The surface covered by the binder was a patch of loops and helices, rich in acidic side chains, on N-(5'-phosphoribosyl)anthranilate isomerase from Verrucomicrobiales, an enzyme of tryptophan biosynthesis. All structures and outcomes described here were computed, and none was measured at the bench.

The target sequence, possibly a single domain of the protein, was: MLDDFFSSIPSLKICGVTTLGDAKRLAELKVAALGLNFWPSSKRYCSPENASTIASHVAGDILRVGVFVNNSLPLAIELIDECLIDIVQLHGDETGEEVNFFIDQGIPVIRAVSADKLPDYELPSHNFALLIDTPAGKDYGGTGKTFDWSIAGKFVQKHPEVPTLLAGGINPANAAEAIAAVKPAALDIASGAESSPGIKDFKKVQALMQTLS

The starting design, a 93-residue helical minibinder, was: SMSKKEELEYEILERILKRLQKQLDQLEEVIERRGADELFSQYYSLKDASEDLKERIKKAGPDEFEELREDLDEAQEELEEIRRKIQEKAERE

Co-folded model of the target and the binder:
Amino acid sequence: MLDDFFSSIPSLKICGVTTLGDAKRLAELKVAALGLNFWPSSKRYCSPENASTIASHVAGDILRVGVFVNNSLPLAIELIDECLIDIVQLHGDETGEEVNFFIDQGIPVIRAVSADKLPDYELPSHNFALLIDTPAGKDYGGTGKTFDWSIAGKFVQKHPEVPTLLAGGINPANAAEAIAAVKPAALDIASGAESSPGIKDFKKVQALMQTLS
Amino acid sequence: SMSKKEELEYEILERILKRLQKQLDQLEEVIERRGADELFSQYYSLKDASEDLKERIKKAGPDEFEELREDLDEAQEELEEIRRKIQEKAERE
């Protein structure tokens, strides 16, 4: 799953999908992955019931990433075991043991770390991708703000063996600059591809795809 | 009798197998929907291998767990290969 996601670099993940219509259009455009956000406090929250409908209709057509923040292991396990998601993204304060619980089962993991915590973060030993996000405090991402990309660029240069996604405030206007500064394996984009929280704007999605092609 | 560690390893093998078989069920529909009928031979071979793995896991003792894990990983790689072939067919349009 992760190897397929990174088969064309830089790759694109569109996060915060809340409607079946948007999921189907992302698949038709051959976007590499979509994200379903299971954190109830998110502006882009997707209930497990709604996500099950979306996930079943796009299975095999686009990679489906489940996004979880703390206290979500039972739900993440259930969704993986039911083949409703392909990849687990851990975006909270999950411990190394919690991350390794998925890795040890061969479940693909994206581990999200805020840029300010990145220098001190202890990397998992293998079989993961890292997502670097704007520091957001209690919000765990989703603020629409950028950060000093030189932090992420230094990490990518130092750790070329770690597939790295860049997130935080990226949109069609700044995507080329972000790619040049960081050289990530992928972009993860939520608000930068939206008309409103959880509703995608396909002119923006297409502009992003042209930038990455 | 198995230790707690060995019981966890067995449970992991079963979870990996169940996920593989659900992915195969989804993959059959994708092959049909995309008109990729040339892939059904590889698909049914893999489906048969997954049923064989299921029976082997049922009978397995701890000495067999690493080999079974390797065989499950190979089956997962073959499933992903079929998925890539479907994508390659779509991209030639």

Helix 1 of the binder ran across two stretches of the target, A59 to D61 and I80 to C83, and reached Q105 and I107. Helix 3 met the target's D104 and, further along, its N-terminal M1 and D4. Each candidate was made from the best design so far, the incumbent, and compared with it.

The replacement Q23V, in helix 1, was predicted to weaken binding greatly. The glutamine had rested against the target's C83, and with valine the complex could not be modelled with confidence. A short, β-branched side chain may have reached C83 less well or suited the helix less, although one contact hardly explained so large a loss.

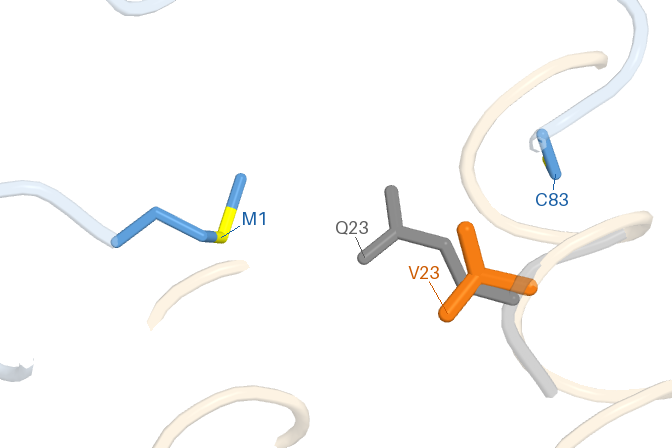
Q23V is shown beside the target's M1 and C83, with the old side chain in gray, the new one in orange and target residues in blue. Here and below, any dashes link polar atoms that lie close in one sampled model; the discussion ignores those that don't recur across predictions.

With I16M/V30S/R34Q, all in helix 1, computed binding went down. Methionine only grazed the target's Q105, as isoleucine had, while serine kept a faint contact with G60 but none with A59. The clearest change was at binder position 34, where neutral glutamine gave up the salt bridge to the target's D61. That loss plausibly contributed, but the three effects could not be separated.

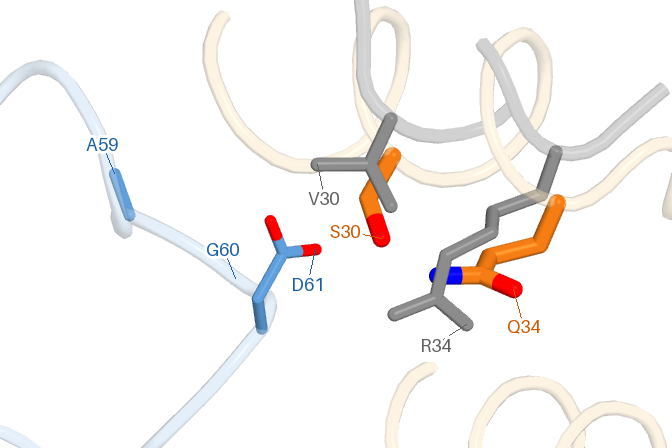
V30S and R34Q are shown with the target's A59, G60 and D61.

Predicted binding was sharply reduced by R33L/E80L/E91D, which yielded no reliable model of the complex. In helix 1, R33 had formed a salt bridge with the target's D61 and a hydrogen bond to the backbone of A59. In helix 3, E80 had hydrogen-bonded to the backbone of the target's M1, and E91 had merely brushed its K30. Leucine side chains can make none of these polar bonds, which offered a likely explanation.

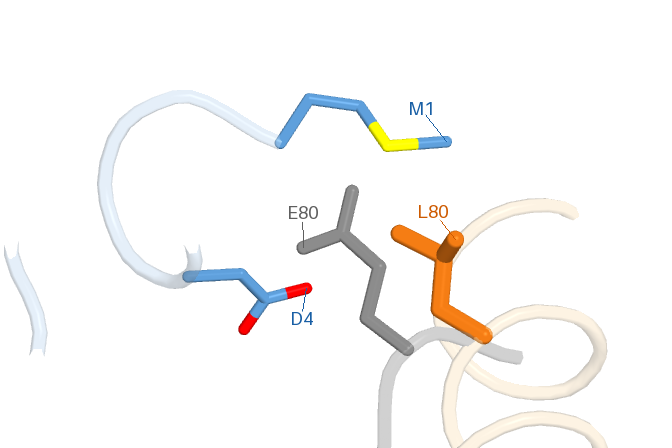
E80L is shown with the target's M1 and D4.

The helix 3 candidate L79H/E80D/Q87R was predicted to strengthen binding. Where glutamine had made no lasting contact, R87 formed a salt bridge with the target's D4 and a hydrogen bond to S7. The shorter D80 kept the bond to the backbone of M1 without bringing its negative charge as close to D4, and H79 touched M1 only lightly. The binder's R83 also gained a salt bridge with the target's D86. Better charge matching probably helped, though no replacement could be credited alone. All three were carried forward in the new incumbent.

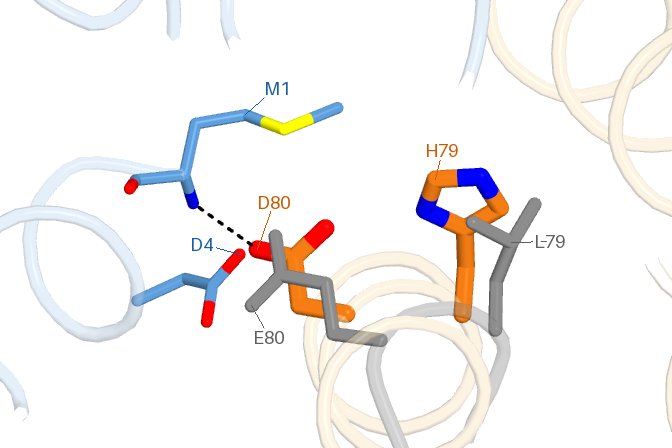
E80D and L79H are shown with the target's M1 and D4.

Computed binding fell steeply with R34D. The arginine had lain against the target's D61 and paired with its charge, whereas aspartate, presumably repelled, made no stable contact. The binder's V30 also lost its packing on G60, R33 its bond to the A59 backbone, and R83 its packing on M1. Binder D80 came close to the like-charged D4 of the target, and a new salt bridge from R84 to D4 did not compensate.

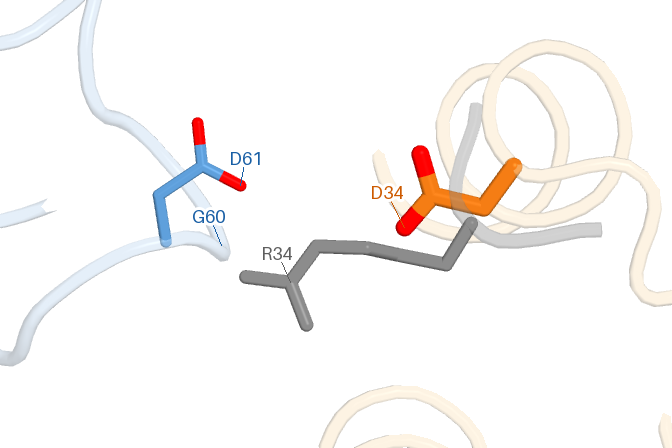
R34D is shown with the target's G60 and D61.

The helix 1 combination R15Y/Q23E/R34Q was predicted to diminish binding severely, and the binder could not be placed with confidence. In the incumbent, R15 had paired with the target's D81 and hydrogen-bonded to Q105, Q23 had lain against C83, and R34 had paired with D61. Removing two positive charges and adding a negative one probably suited this acidic surface poorly.

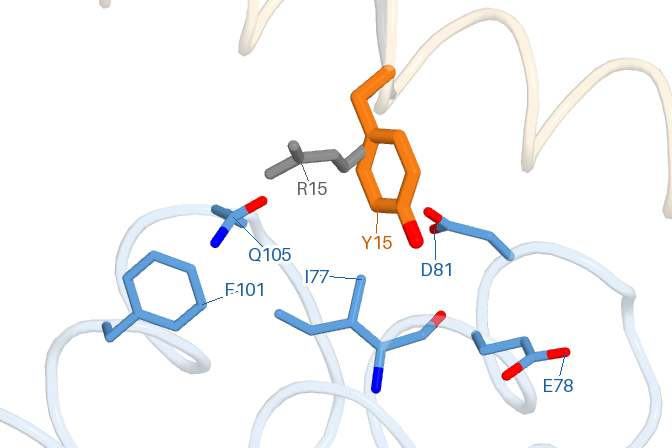
R15Y, with the variant laid onto the earlier design's pose, is shown among the target's I77, E78, D81, F101 and Q105.

D80A reduced predicted binding. Alanine could not reproduce the aspartate's hydrogen bond to the backbone of the target's M1, and the salt bridge from binder R83 to target D86 disappeared as well. The aspartate therefore seemed useful both for its own bond and for supporting a neighbouring one.

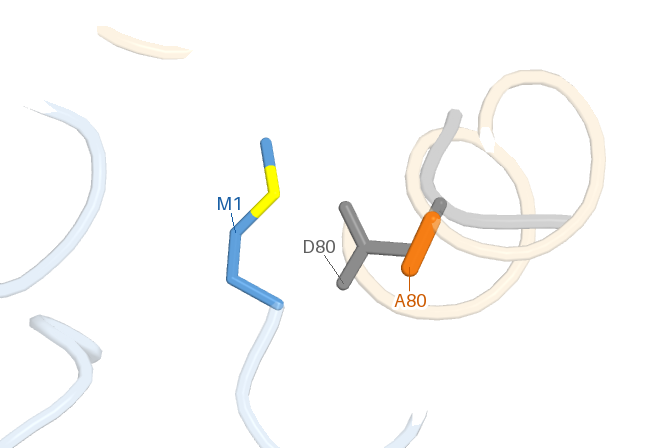
D80A is shown with the target's M1.

K22I left predicted binding essentially unchanged. The lysine, in helix 1, had packed against the target's E82 and formed a salt bridge with it, while isoleucine leaned on C83 instead. Either the new nonpolar contact offset the loss or the bridge had contributed little. The incumbent kept its lysine.

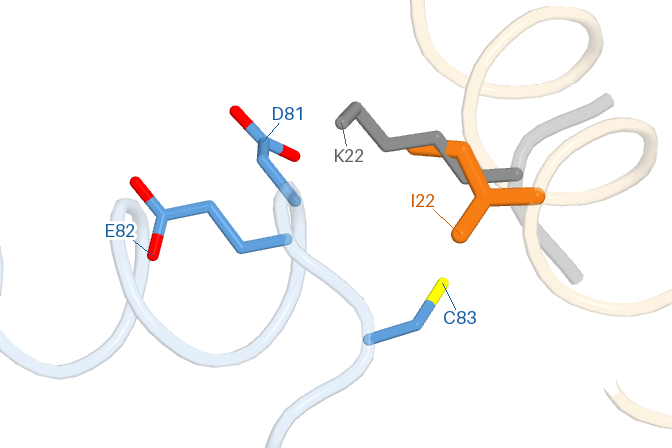
K22I is shown with the target's D81, E82 and C83.

A90R, near the end of helix 3, was predicted to boost binding. Alanine had scarcely reached the target's K30. Arginine packed against that residue, made a backbone hydrogen bond with it, and bonded to the backbones of A27 and D61. Its length and multiple hydrogen-bond donors apparently let it engage main-chain groups beyond the reach of a methyl group. The candidate became the incumbent.

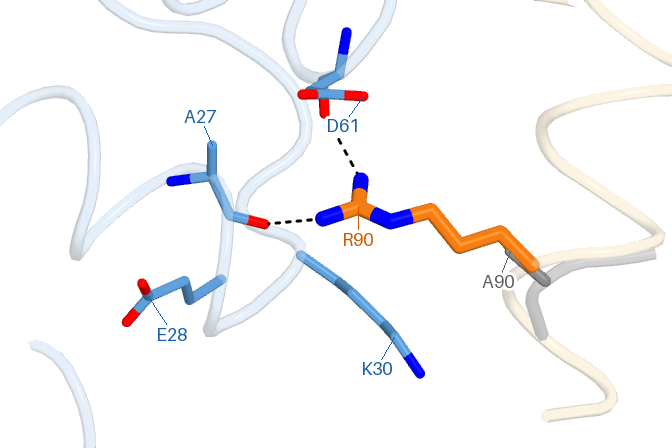
A90R is shown with the target's A27, E28, K30 and D61.

When V30S was tested alone, computed binding went down. Serine still sat against the target's G60, as valine had, and even added a hydrogen bond to D61. In helix 3, however, R87 lost its contacts with the target's D4 and S7, while R84 paired with D4 and R83 settled against L63. Valine may have seated the binder better over the glycine, although the local contacts did not explain the decline.

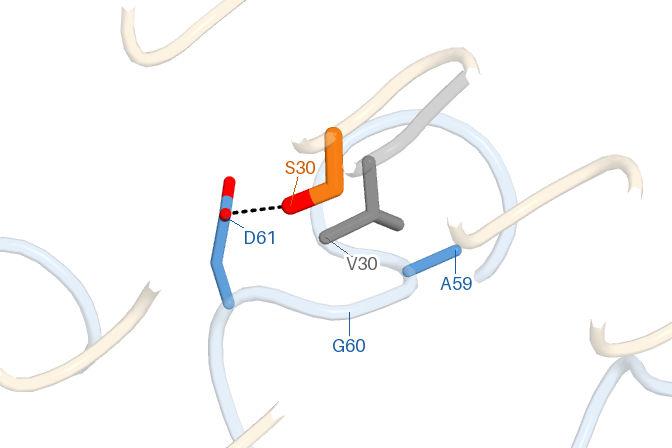
V30S is shown with the target's A59, G60 and D61.

R33Q was predicted to weaken binding markedly. Both the salt bridge to the target's D61 and the hydrogen bond to the A59 backbone vanished, and glutamine found no regular partner. Polarity alone thus appeared insufficient at a position where arginine had supplied reach and positive charge.

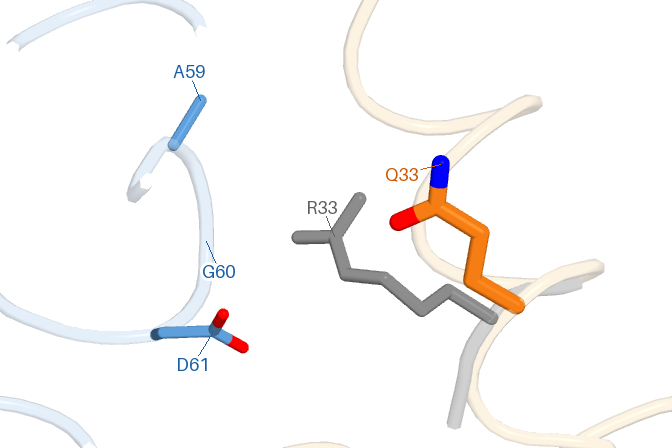
R33Q is shown with the target's A59, G60 and D61.

Predicted binding was greatly reduced with Q26L/R83E/R90E. In helix 1, leucine still touched the target's C83 but lacked the glutamine's packing on A59 and its hydrogen bonds to R64 and the C83 backbone. Binder E83 lay against G60, giving up the arginine's packing on M1 and its bridge to D86, though it also removed a like-charge approach to R64. E90 retained none of the arginine's contacts, and R87 lost its packing on D4 and its bond to S7. The two charge reversals and the missing hydrogen bonds were all plausible causes.

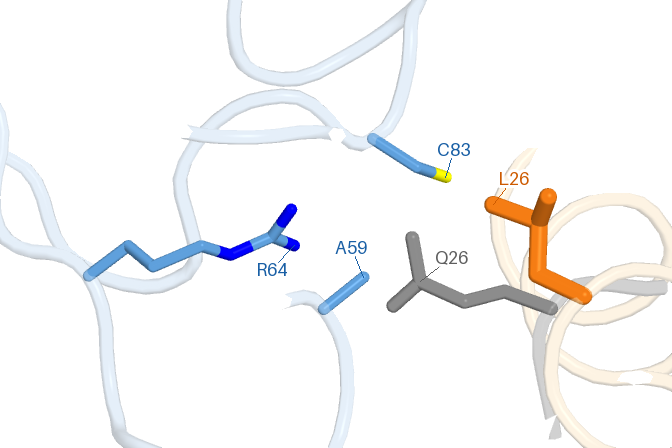
Q26L is shown with the target's A59, R64 and C83.

L8I made no appreciable difference to predicted binding. Neither side chain at this position early in helix 1 made sustained contact with the target, and the leucine was kept.

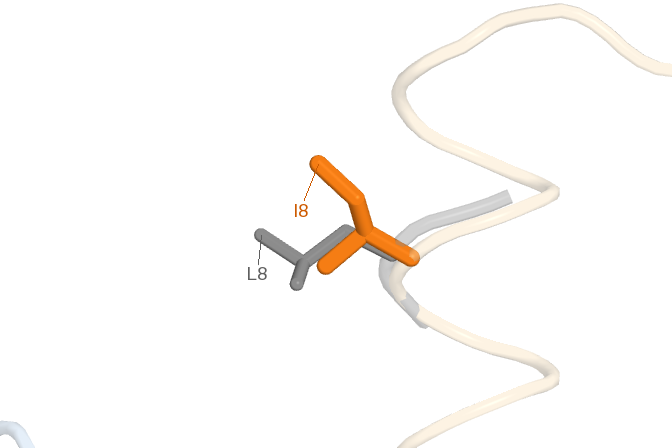
L8I is shown, with no target residue near enough to be drawn.

With E78D, computed binding likewise stayed about level. The replacement shortened a helix 3 side chain while preserving its charge, and neither form engaged the target. It was not carried forward.

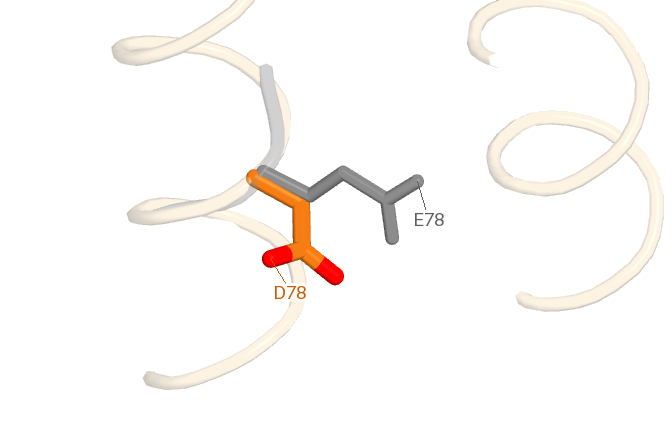
E78D is shown without target residues, as none lay close enough.

D63E/R69M/R87Q, all in helix 3, was predicted to diminish binding substantially. Binder position 63 stayed clear of the target with either residue. Methionine lost the hydrogen bond from R69 to the backbone of the target's D104, and glutamine lost the contacts of R87 with D4 and S7. Although binder R84 took up a bridge to D4, the candidate had shed two well-connected arginines, and either loss may have been responsible.

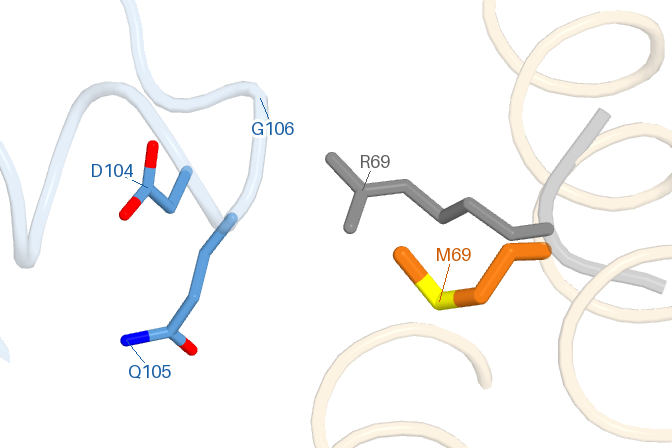
R69M is shown with the target's D104, Q105 and G106.

The best design overall carried L79H/E80D/Q87R/A90R, all in helix 3. Its interface was modelled with confidence, and its predicted binding was greatly improved over the start.

Its sequence was: SMSKKEELEYEILERILKRLQKQLDQLEEVIERRGADELFSQYYSLKDASEDLKERIKKAGPDEFEELREDLDEAQEEHDEIRRKIREKRERE

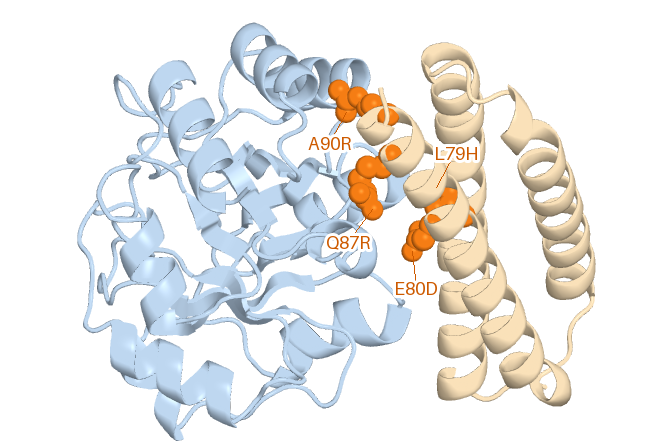
The whole final complex is shown with the target in pale blue, the binder in pale orange and the side chains that differ from the start as orange spheres.

Taken together, the predictions favored long, positively charged side chains facing the target's acidic groups and exposed backbone. Single replacements supported arginine at binder positions 33 and 34, beside the target's D61, and at position 90, beside the backbones of A27, K30 and D61. They also favored glutamine at 23 against C83, valine at 30 over G60, and a hydrogen-bonding aspartate at 80 by M1. Evidence for binder R15, Q26, R69, R83 and R87 came only from combined replacements, and R19, which lay against the target's I80, D81 and I107, was never varied. Binder positions 8, 22 and 78 tolerated the replacements tried.

The predictions argued against placing an acid opposite the target's D61, trading contact-making arginines for neutral or acidic residues, and removing side chains that bonded to the target's backbone. They also cautioned against judging a replacement by one bond, since predicted binding survived a lost salt bridge at binder position 22 and fell despite an added hydrogen bond at position 30.